The target was GldH, a gliding motility lipoprotein from Flavobacteriaceae. Its binding site lay along a set of beta strands and their neighboring loops, and the binder was a 77-residue miniprotein. Nothing was tested at the bench: all structures and effects on binding came from computation.

Target sequence: MTNICRSLSVAGCMLMLSCDHASGVYSEYRALEDAWPKGKAVEFAFEAPDTTQVYDMFINLRNDERYPFSNLYLIVNLDFPDGRVIADTLEYEMAAPDGTWLGRGFTDLKENRLWYKESVVFPVPGTYAVGIEQAMRKVGEEEGLEELEGITDVGLQIEKAE

Starting binder sequence: GRRRVRDGNLTVAIDYSPERPFFVAVNGKAFNIYKGADDDMIRERVKRQAALSRPELSDGEVERLIALLIRQIRIIR

Predicted structure:
């Protein structure tokens, strides 16, 4: 862990510092060691922000060249403090039709900012939780993919909506 | 920037910037679309997301969402 804002010795570091998180209410990442197993939820928890404010939620993912698909299916559960659960099955494009990654980065590691919820309100005070699972399948197979390679980090970001 | 439009019970939102694919929400269910997508690619993408997230929408409602989204993308482009 480094305090990159305190180490302003390289122009690239200044651009990468993201010292201006003005809209960010919550931002956390979880590293995945080698693979993303079937049934493993990457979990996040946050306290209810302002209950009258409108927010956007993003799933931030990092992938490398080992990722073998052009898309990504996720199952995302949002748990409310009152016990309500919203479950979504989502598909995101990871690569353009010609195979070029849609994520950003100059190295083999690509940053993907995936819009999860638009204009959401968190009306119940208390702790919310988000669980994110990969839902990839081989064509024609009933069971999900046991291990998904090439996703190195999964994050949740919440920002005030404009 | 962002655009949001409503047609009865159907809504479309787009969040766009130079650095990212289009972020799109159809009836609140968000996904992304490759910026170079043509109308046929957009149509197929919306159909897949609706089948995953909003299977209760009729084919007619899905076609209206597609038309709304294509119109908004043309405005941005």
């Amino acid at each position: 862990m480094t305090n990159i804002c305190r180490s302003l010795s390289v122009a690239g570091c200044m651009l990468m510092l993201s010292c201006d998180h003005a809209s960010g209410v919550y931002s956390e990442y979880r590293a995945l060691e080698d693979a993303w197993p079937k049934g493993k939820a990457v979990e996040f928890a946050f306290e209810a922000p302002d209950t009258t404010q409108v927010y956007d939620m993003f799933i931030n993912l990092r992938n490398d060249e080992r990722y073998p698909f052009s898309n990504l299916y996720l199952i995302v559960n949002l748990d409310f403090p009152d016990g309500r659960v919203i479950a979504d099955t989502l598909e995101y494009e990871m690569a353009a039709p010609d195979g070029t990654w849609l994520g950003r980065g100059f190295t083999d590691l690509k940053e993907n900012r995936l819009w999860y919820k638009e204009s959401v309100v968190f009306p119940v005070p208390g702790t919310y939780a988000v669980g994110i699972e990969q839902a990839m399948r081989k064509v024609g197979e009933e069971e999900g993919l046991e291990e998904l390679e090439g996703i190195t980090d999964v994050g949740l970001q919440i920002e005030k909506a404009e | 920037g962002r655009r949001r439009v409503r047609d009865g019970n159907l809504t479309v939102a787009i969040d766009y910037s130079p650095e990212r694919p289009f972020f799109v929400a159809v009836n609140g269910k968000a996904f992304n679309i490759y910026k170079g997508a043509d109308d046929d690619m957009i149509r197929e993408r919306v159909k897949r997301q609706a089948a995953l997230s909003r299977p209760e929408l009729s084919d007619g409602e899905v076609e209206r969402l597609i038309a709304l989204l294509i119109r908004q993308i043309r405005i941005i482009r």

The site offered acidic groups (Asp56, Asp88, Glu91, Glu93, Glu118), aromatic rings (Tyr73, Tyr92, Trp115, Tyr116) and the basic Arg113. The binder met these with its strands and first helix. Each design was built on, and compared with, the best one so far, called the template, which was initially the starting binder.

The first design carried R4K and L52M, which were expected to leave the complex about as strong as before. On the binder's first strand, Lys4 kept the arginine's salt bridge to target Glu118. On the helix, Met52 rested against target Tyr73 as leucine had. Both mutations preserved the local chemistry, and neither was kept.

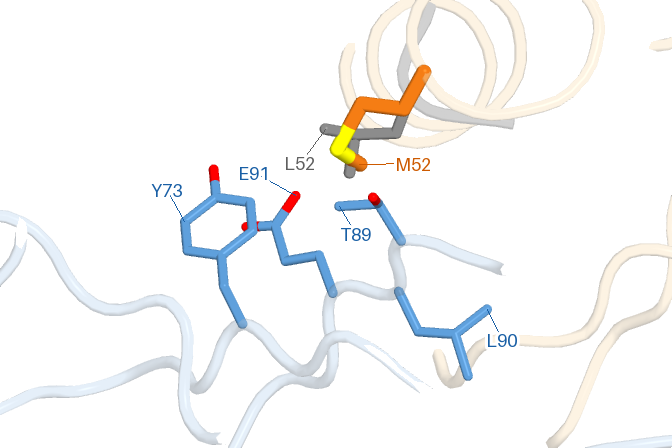
L52M beside target Tyr73, Thr89, Leu90 and Glu91, with the old side chain gray, the new one orange and target residues blue. Each close-up shows one of several predicted models, with close polar atoms joined by dashes; the text goes by what most predictions agree on, which may be fewer bonds.

A25V, on the third strand, left the predicted stability essentially unchanged. Valine touched target Trp115 and Glu118, just as alanine had. There seemed to be room for extra nonpolar bulk but no reward for it, so the template stayed.

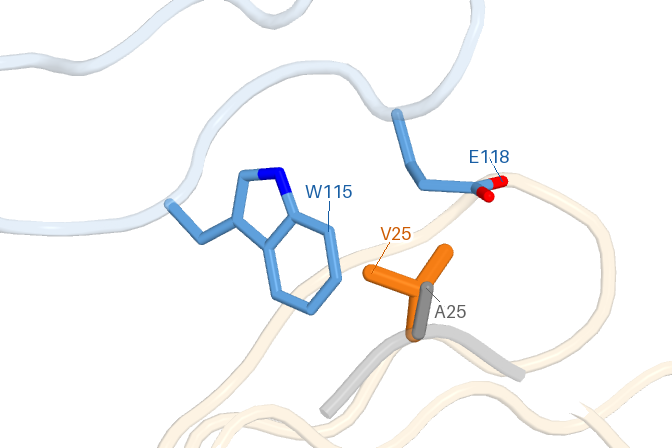
A25V with target Trp115 and Glu118.

For V24I with Y34R, the short version was likely much worse binding. Binder Val24 had only grazed target Trp115, whereas Tyr34, on the fourth strand, had lain against target Ala96 and Pro97 and hydrogen-bonded through its backbone to Glu93. Aromatic rings sit well against proline, but the variant could not be placed reliably, leaving the cause uncertain.

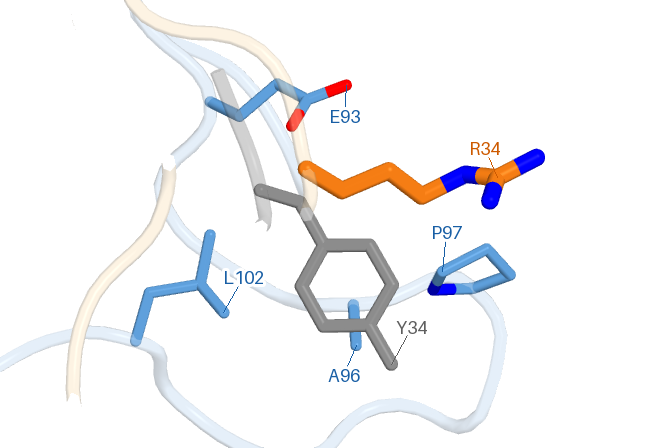
Y34R with target Glu93, Ala96, Pro97 and Leu102.

With E19K and N32R, computed binding came out far weaker than for the template. Binder Glu19, in a loop, had touched target Arg104, so lysine risked repulsion. Asn32, on the fourth strand, had nestled against target Tyr92 and Glu93, hydrogen-bonding to the latter's backbone. No dependable binding geometry emerged, and either mutation could have been responsible.

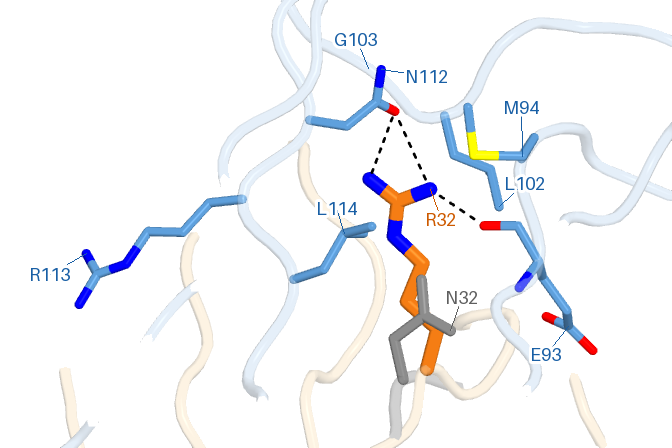
N32R among target residues including Glu93, Leu102, Arg113 and Leu114.

The predicted effect of N32T and L52V on affinity was strongly detrimental. Both introduced short, beta-branched side chains, which might have failed to reach the target's Glu93 backbone and Tyr73 ring, respectively. This remained conjecture, since the placement of the binder was uncertain.

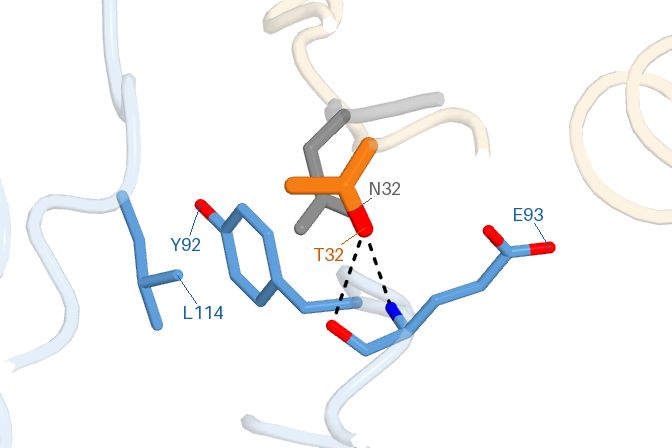
N32T with target Tyr92, Glu93 and Leu114.

After I33L and L52Q, the modelled interface was less stable. Binder residue 33 brushed target Glu93 either way, but Gln52 gave up the leucine's contact with Tyr73 and only skimmed Thr89. Binder Gln49 also lost its hydrogen bond to the target's Glu91 backbone. Since methionine had been tolerated, position 52 appeared to prefer a sizable nonpolar side chain.

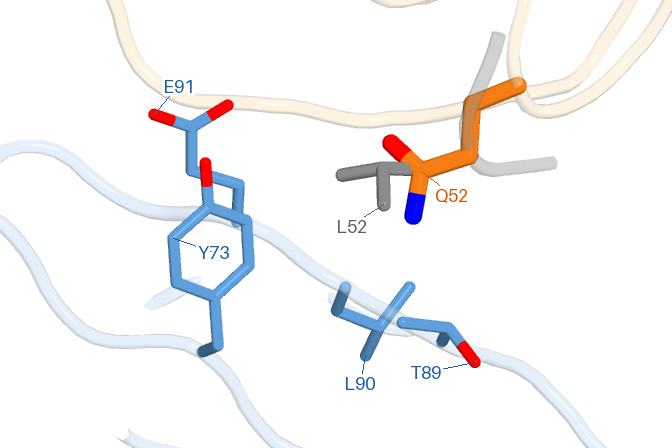
L52Q with target Tyr73, Thr89, Leu90 and Glu91.

R20E and N32F together were expected to weaken the complex greatly. Binder Arg20 had sat near the like-charged target Arg113, so glutamate looked reasonable on paper. Phenylalanine, however, could not make the side-chain hydrogen bond of Asn32. No trustworthy complex was obtained, and suspicion fell on position 32, which was shared with earlier failures.

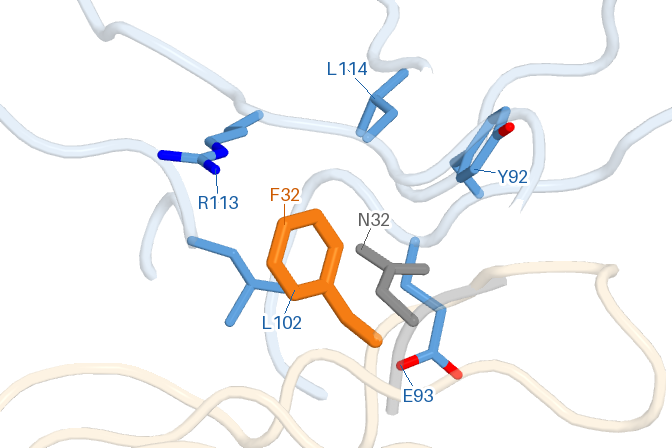
N32F with target Tyr92, Glu93, Leu102, Arg113 and Leu114.

R45P with R48E sharply destabilized the modelled complex. Both helix arginines had formed salt bridges with target Glu91, and Arg45 had also bound Glu93 and the Glu91 backbone. Proline tends to disrupt helices, and glutamate would face an acidic patch. Either could explain why no convincing arrangement was found.

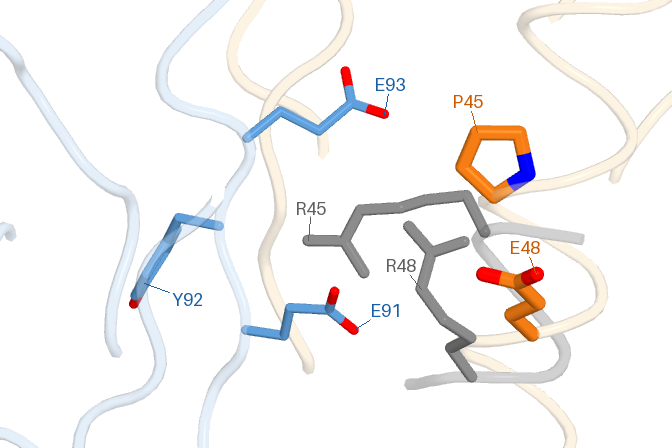
R45P and R48E with target Glu91, Tyr92 and Glu93.

F31A plus N32Q likely meant worse binding. On the fourth strand, Ala31 lost the phenylalanine's light contacts with target Glu91, Tyr92 and Trp115. Gln32 kept the hydrogen bond to the Glu93 backbone but not the snug fit against Tyr92 and Glu93, and binder Arg45 lost its Glu93 salt bridge. Preserving the amide was apparently not enough, though the missing ring may also have mattered.

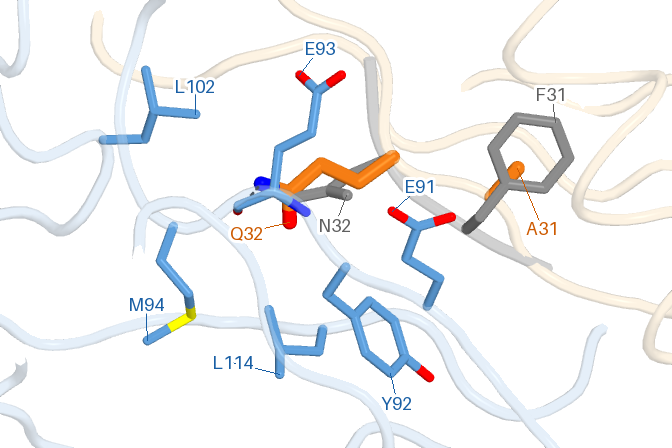
N32Q and F31A with target residues including Glu91, Tyr92, Glu93 and Leu114.

With I14E alone, predicted binding came out much weaker, and the binder had no reliable position. Ile14, on the second strand, had made only slight contact with target Trp115, so lost contacts hardly explained this. Perhaps the isoleucine supported the binder's own fold, where a charge would be costly.

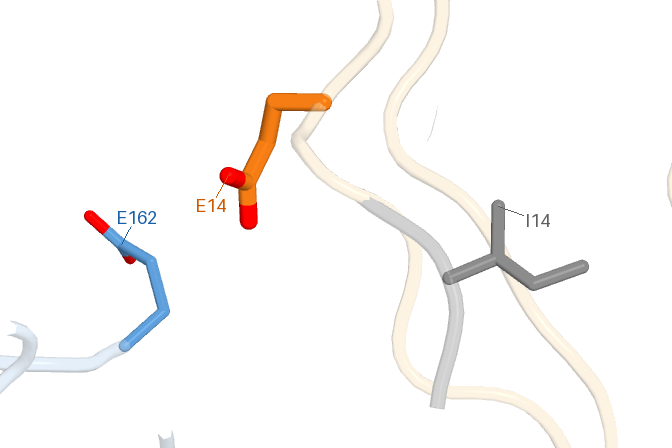
I14E, laid onto the earlier design's pose, with target Glu162.

The expected effect of F23Q and A25S on affinity was highly beneficial. On the third strand, Phe23 had leaned on target Arg113 and Trp115. Gln23 kept the Trp115 contact and hydrogen-bonded to the backbone of both residues. Ser25 retained the alanine's contacts and added a hydrogen bond to target Glu118, while binder Ala13 and Pro21 came to touch target Trp115 and Leu102, respectively.

Polar side chains probably suited this stretch because it offered accessible hydrogen-bonding partners. The credit could not be divided, and the design became the template with both mutations.

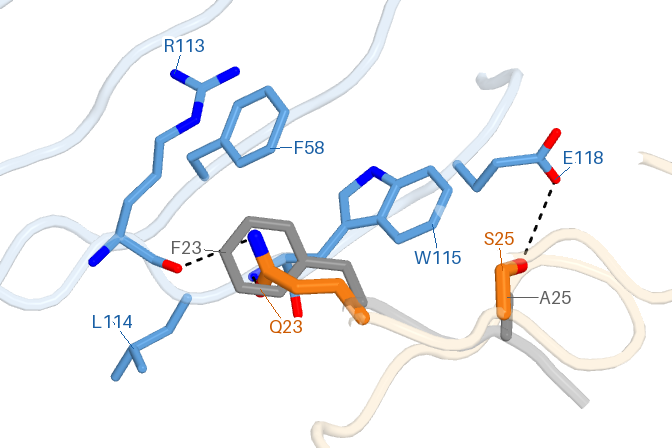
F23Q and A25S with target Phe58, Arg113, Leu114, Trp115 and Glu118.

The interface after S17R was predicted to be less stable. Binder Ser17, in a loop, had made no lasting target contact. Arginine gained a salt bridge to target Glu159 but approached the positive Arg113, and binder Ala13 lost its contact with Trp115. The repulsion and lost contacts seemingly outweighed the new ion pair, and the mutation was dropped.

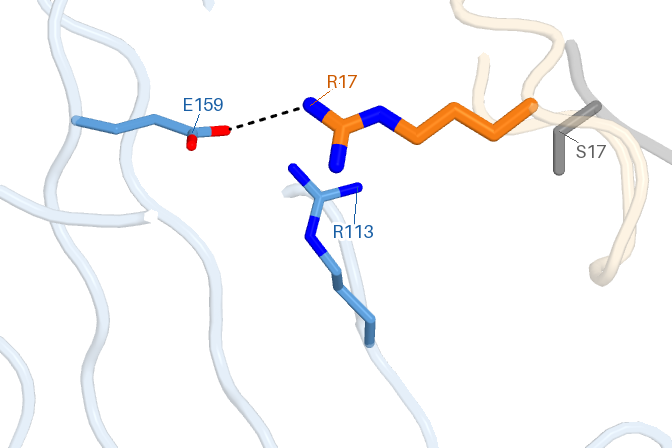
S17R with target Arg113 and Glu159.

P21M was expected to strengthen the complex. On the third strand, proline had touched target Leu102, and the longer, flexible methionine reached Leu114 as well. Neighboring binder Arg20 left target Arg113 to lie against Leu102 and hydrogen-bond with Thr100 and the Trp101 backbone. Better nonpolar contact and relief of repulsion may both have helped. This design became the template.

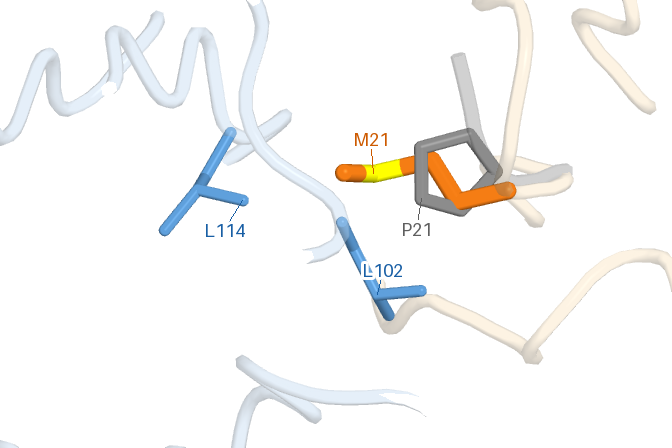
P21M with target Leu102 and Leu114.

D15N with R20Y left the computed stability about the same. Binder Asn15 touched target Trp115 as aspartate had. Tyr20 kept the contact with target Leu102 but lost the arginine's hydrogen bonds, suggesting that those bonds were dispensable. The template was retained.

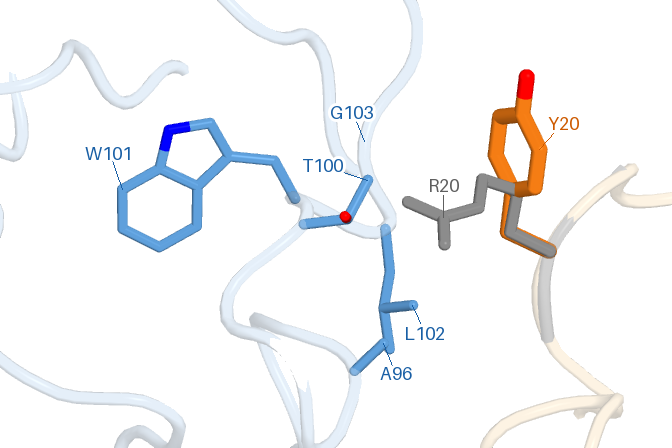
R20Y with target Ala96, Thr100, Trp101, Leu102 and Gly103.

R2H and Y34K, in short, likely made binding far worse. On the first strand, His2 lost both the salt bridge to target Asp56 and the contact with Trp115. Lys34 kept its backbone hydrogen bond to Glu93 and still touched Pro97, but no longer covered Ala96 or Leu102. Binder Gln23 also lost its bond to the Trp115 backbone. With separate regions disturbed, neither mutation could be singled out.

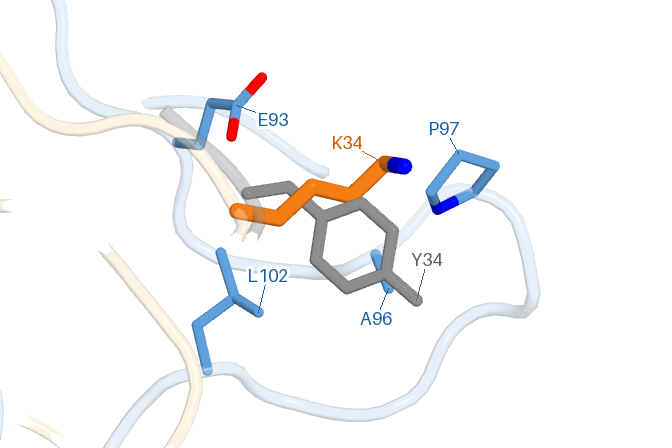
Y34K with target Glu93, Ala96, Pro97 and Leu102.

With T11R and R54Y, modelled binding came out stronger than for the template. Thr11, on the second strand, had not engaged the target, whereas Arg11 formed a salt bridge with Glu118. Binder loop residue 54 made no persistent contact in either form. Elsewhere, binder Ala30 and Ser53 gained hydrogen bonds to the backbone of target Tyr116 and Thr89, respectively, though Met21 lost Leu114. The salt bridge was the most direct explanation, but it was not isolated. Both mutations entered the template.

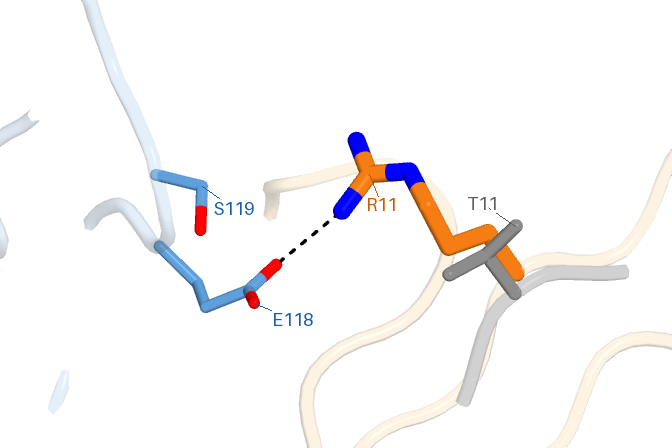
T11R with target Glu118 and Ser119.

The predicted effect of Q23N and Y34R on affinity was detrimental. The shorter binder Asn23 still hydrogen-bonded to the backbone of target Arg113, but no longer to that of Trp115. Arg34 preserved the tyrosine's contacts, although binder Arg48 lost its salt bridge to target Glu93. Reduced reach at position 23 was a plausible cause, yet Y34R had appeared in an earlier loss too.

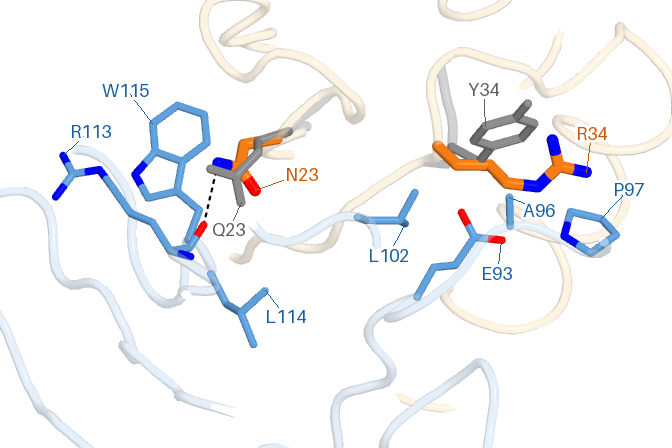
Y34R and Q23N with target residues including Glu93, Pro97, Leu102, Arg113 and Trp115.

After R20D and R48Q, the interface was plausibly as stable as before, according to the prediction. Binder Asp20 still touched target Leu102 but lost the bond to Trp101. Gln48 gave up the salt bridges to target Glu91 and Glu93, while binder Gln49 gained hydrogen bonds to Glu91, perhaps compensating. Neither mutation was adopted.

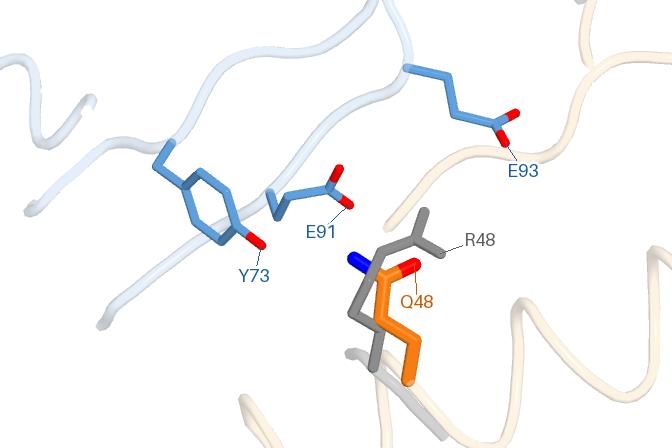
R48Q with target Tyr73, Glu91 and Glu93.

The best design overall therefore carried T11R, P21M, F23Q, A25S and R54Y. Its interface was modelled with confidence, and it was predicted to bind far better than the starting binder.

Final binder sequence: GRRRVRDGNLRVAIDYSPERMFQVSVNGKAFNIYKGADDDMIRERVKRQAALSYPELSDGEVERLIALLIRQIRIIR

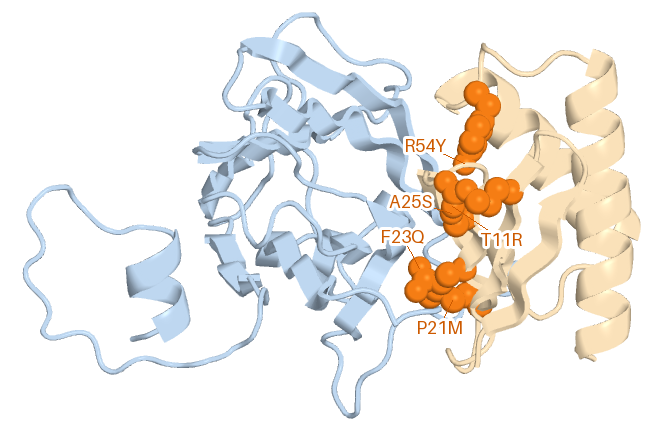
The whole final complex, with the target pale blue, the binder pale orange and side chains that differ from the start as orange spheres.

The predictions favored polar side chains facing the target strand from Arg113 to Glu118: glutamine at binder position 23, long enough to bond to the backbone of Arg113 and Trp115, and serine at 25 beside Glu118. They favored nonpolar contact from methionine at 21 against target Leu102, tyrosine at 34 over Ala96 and Pro97, and leucine or methionine at 52 against Tyr73. Binder arginines at 2, 11 and 45 answered the target's Asp56, Glu118 and Glu91/Glu93, respectively, while positions 20 and 48 appeared more forgiving.

The predictions disfavored a charge at binder position 14 and an added arginine at 17, near target Arg113. Every design that replaced binder Asn32 or Tyr34 also fared worse. Those replacements always came with a second mutation, but the pattern favored keeping both residues against the target backbone at Glu93.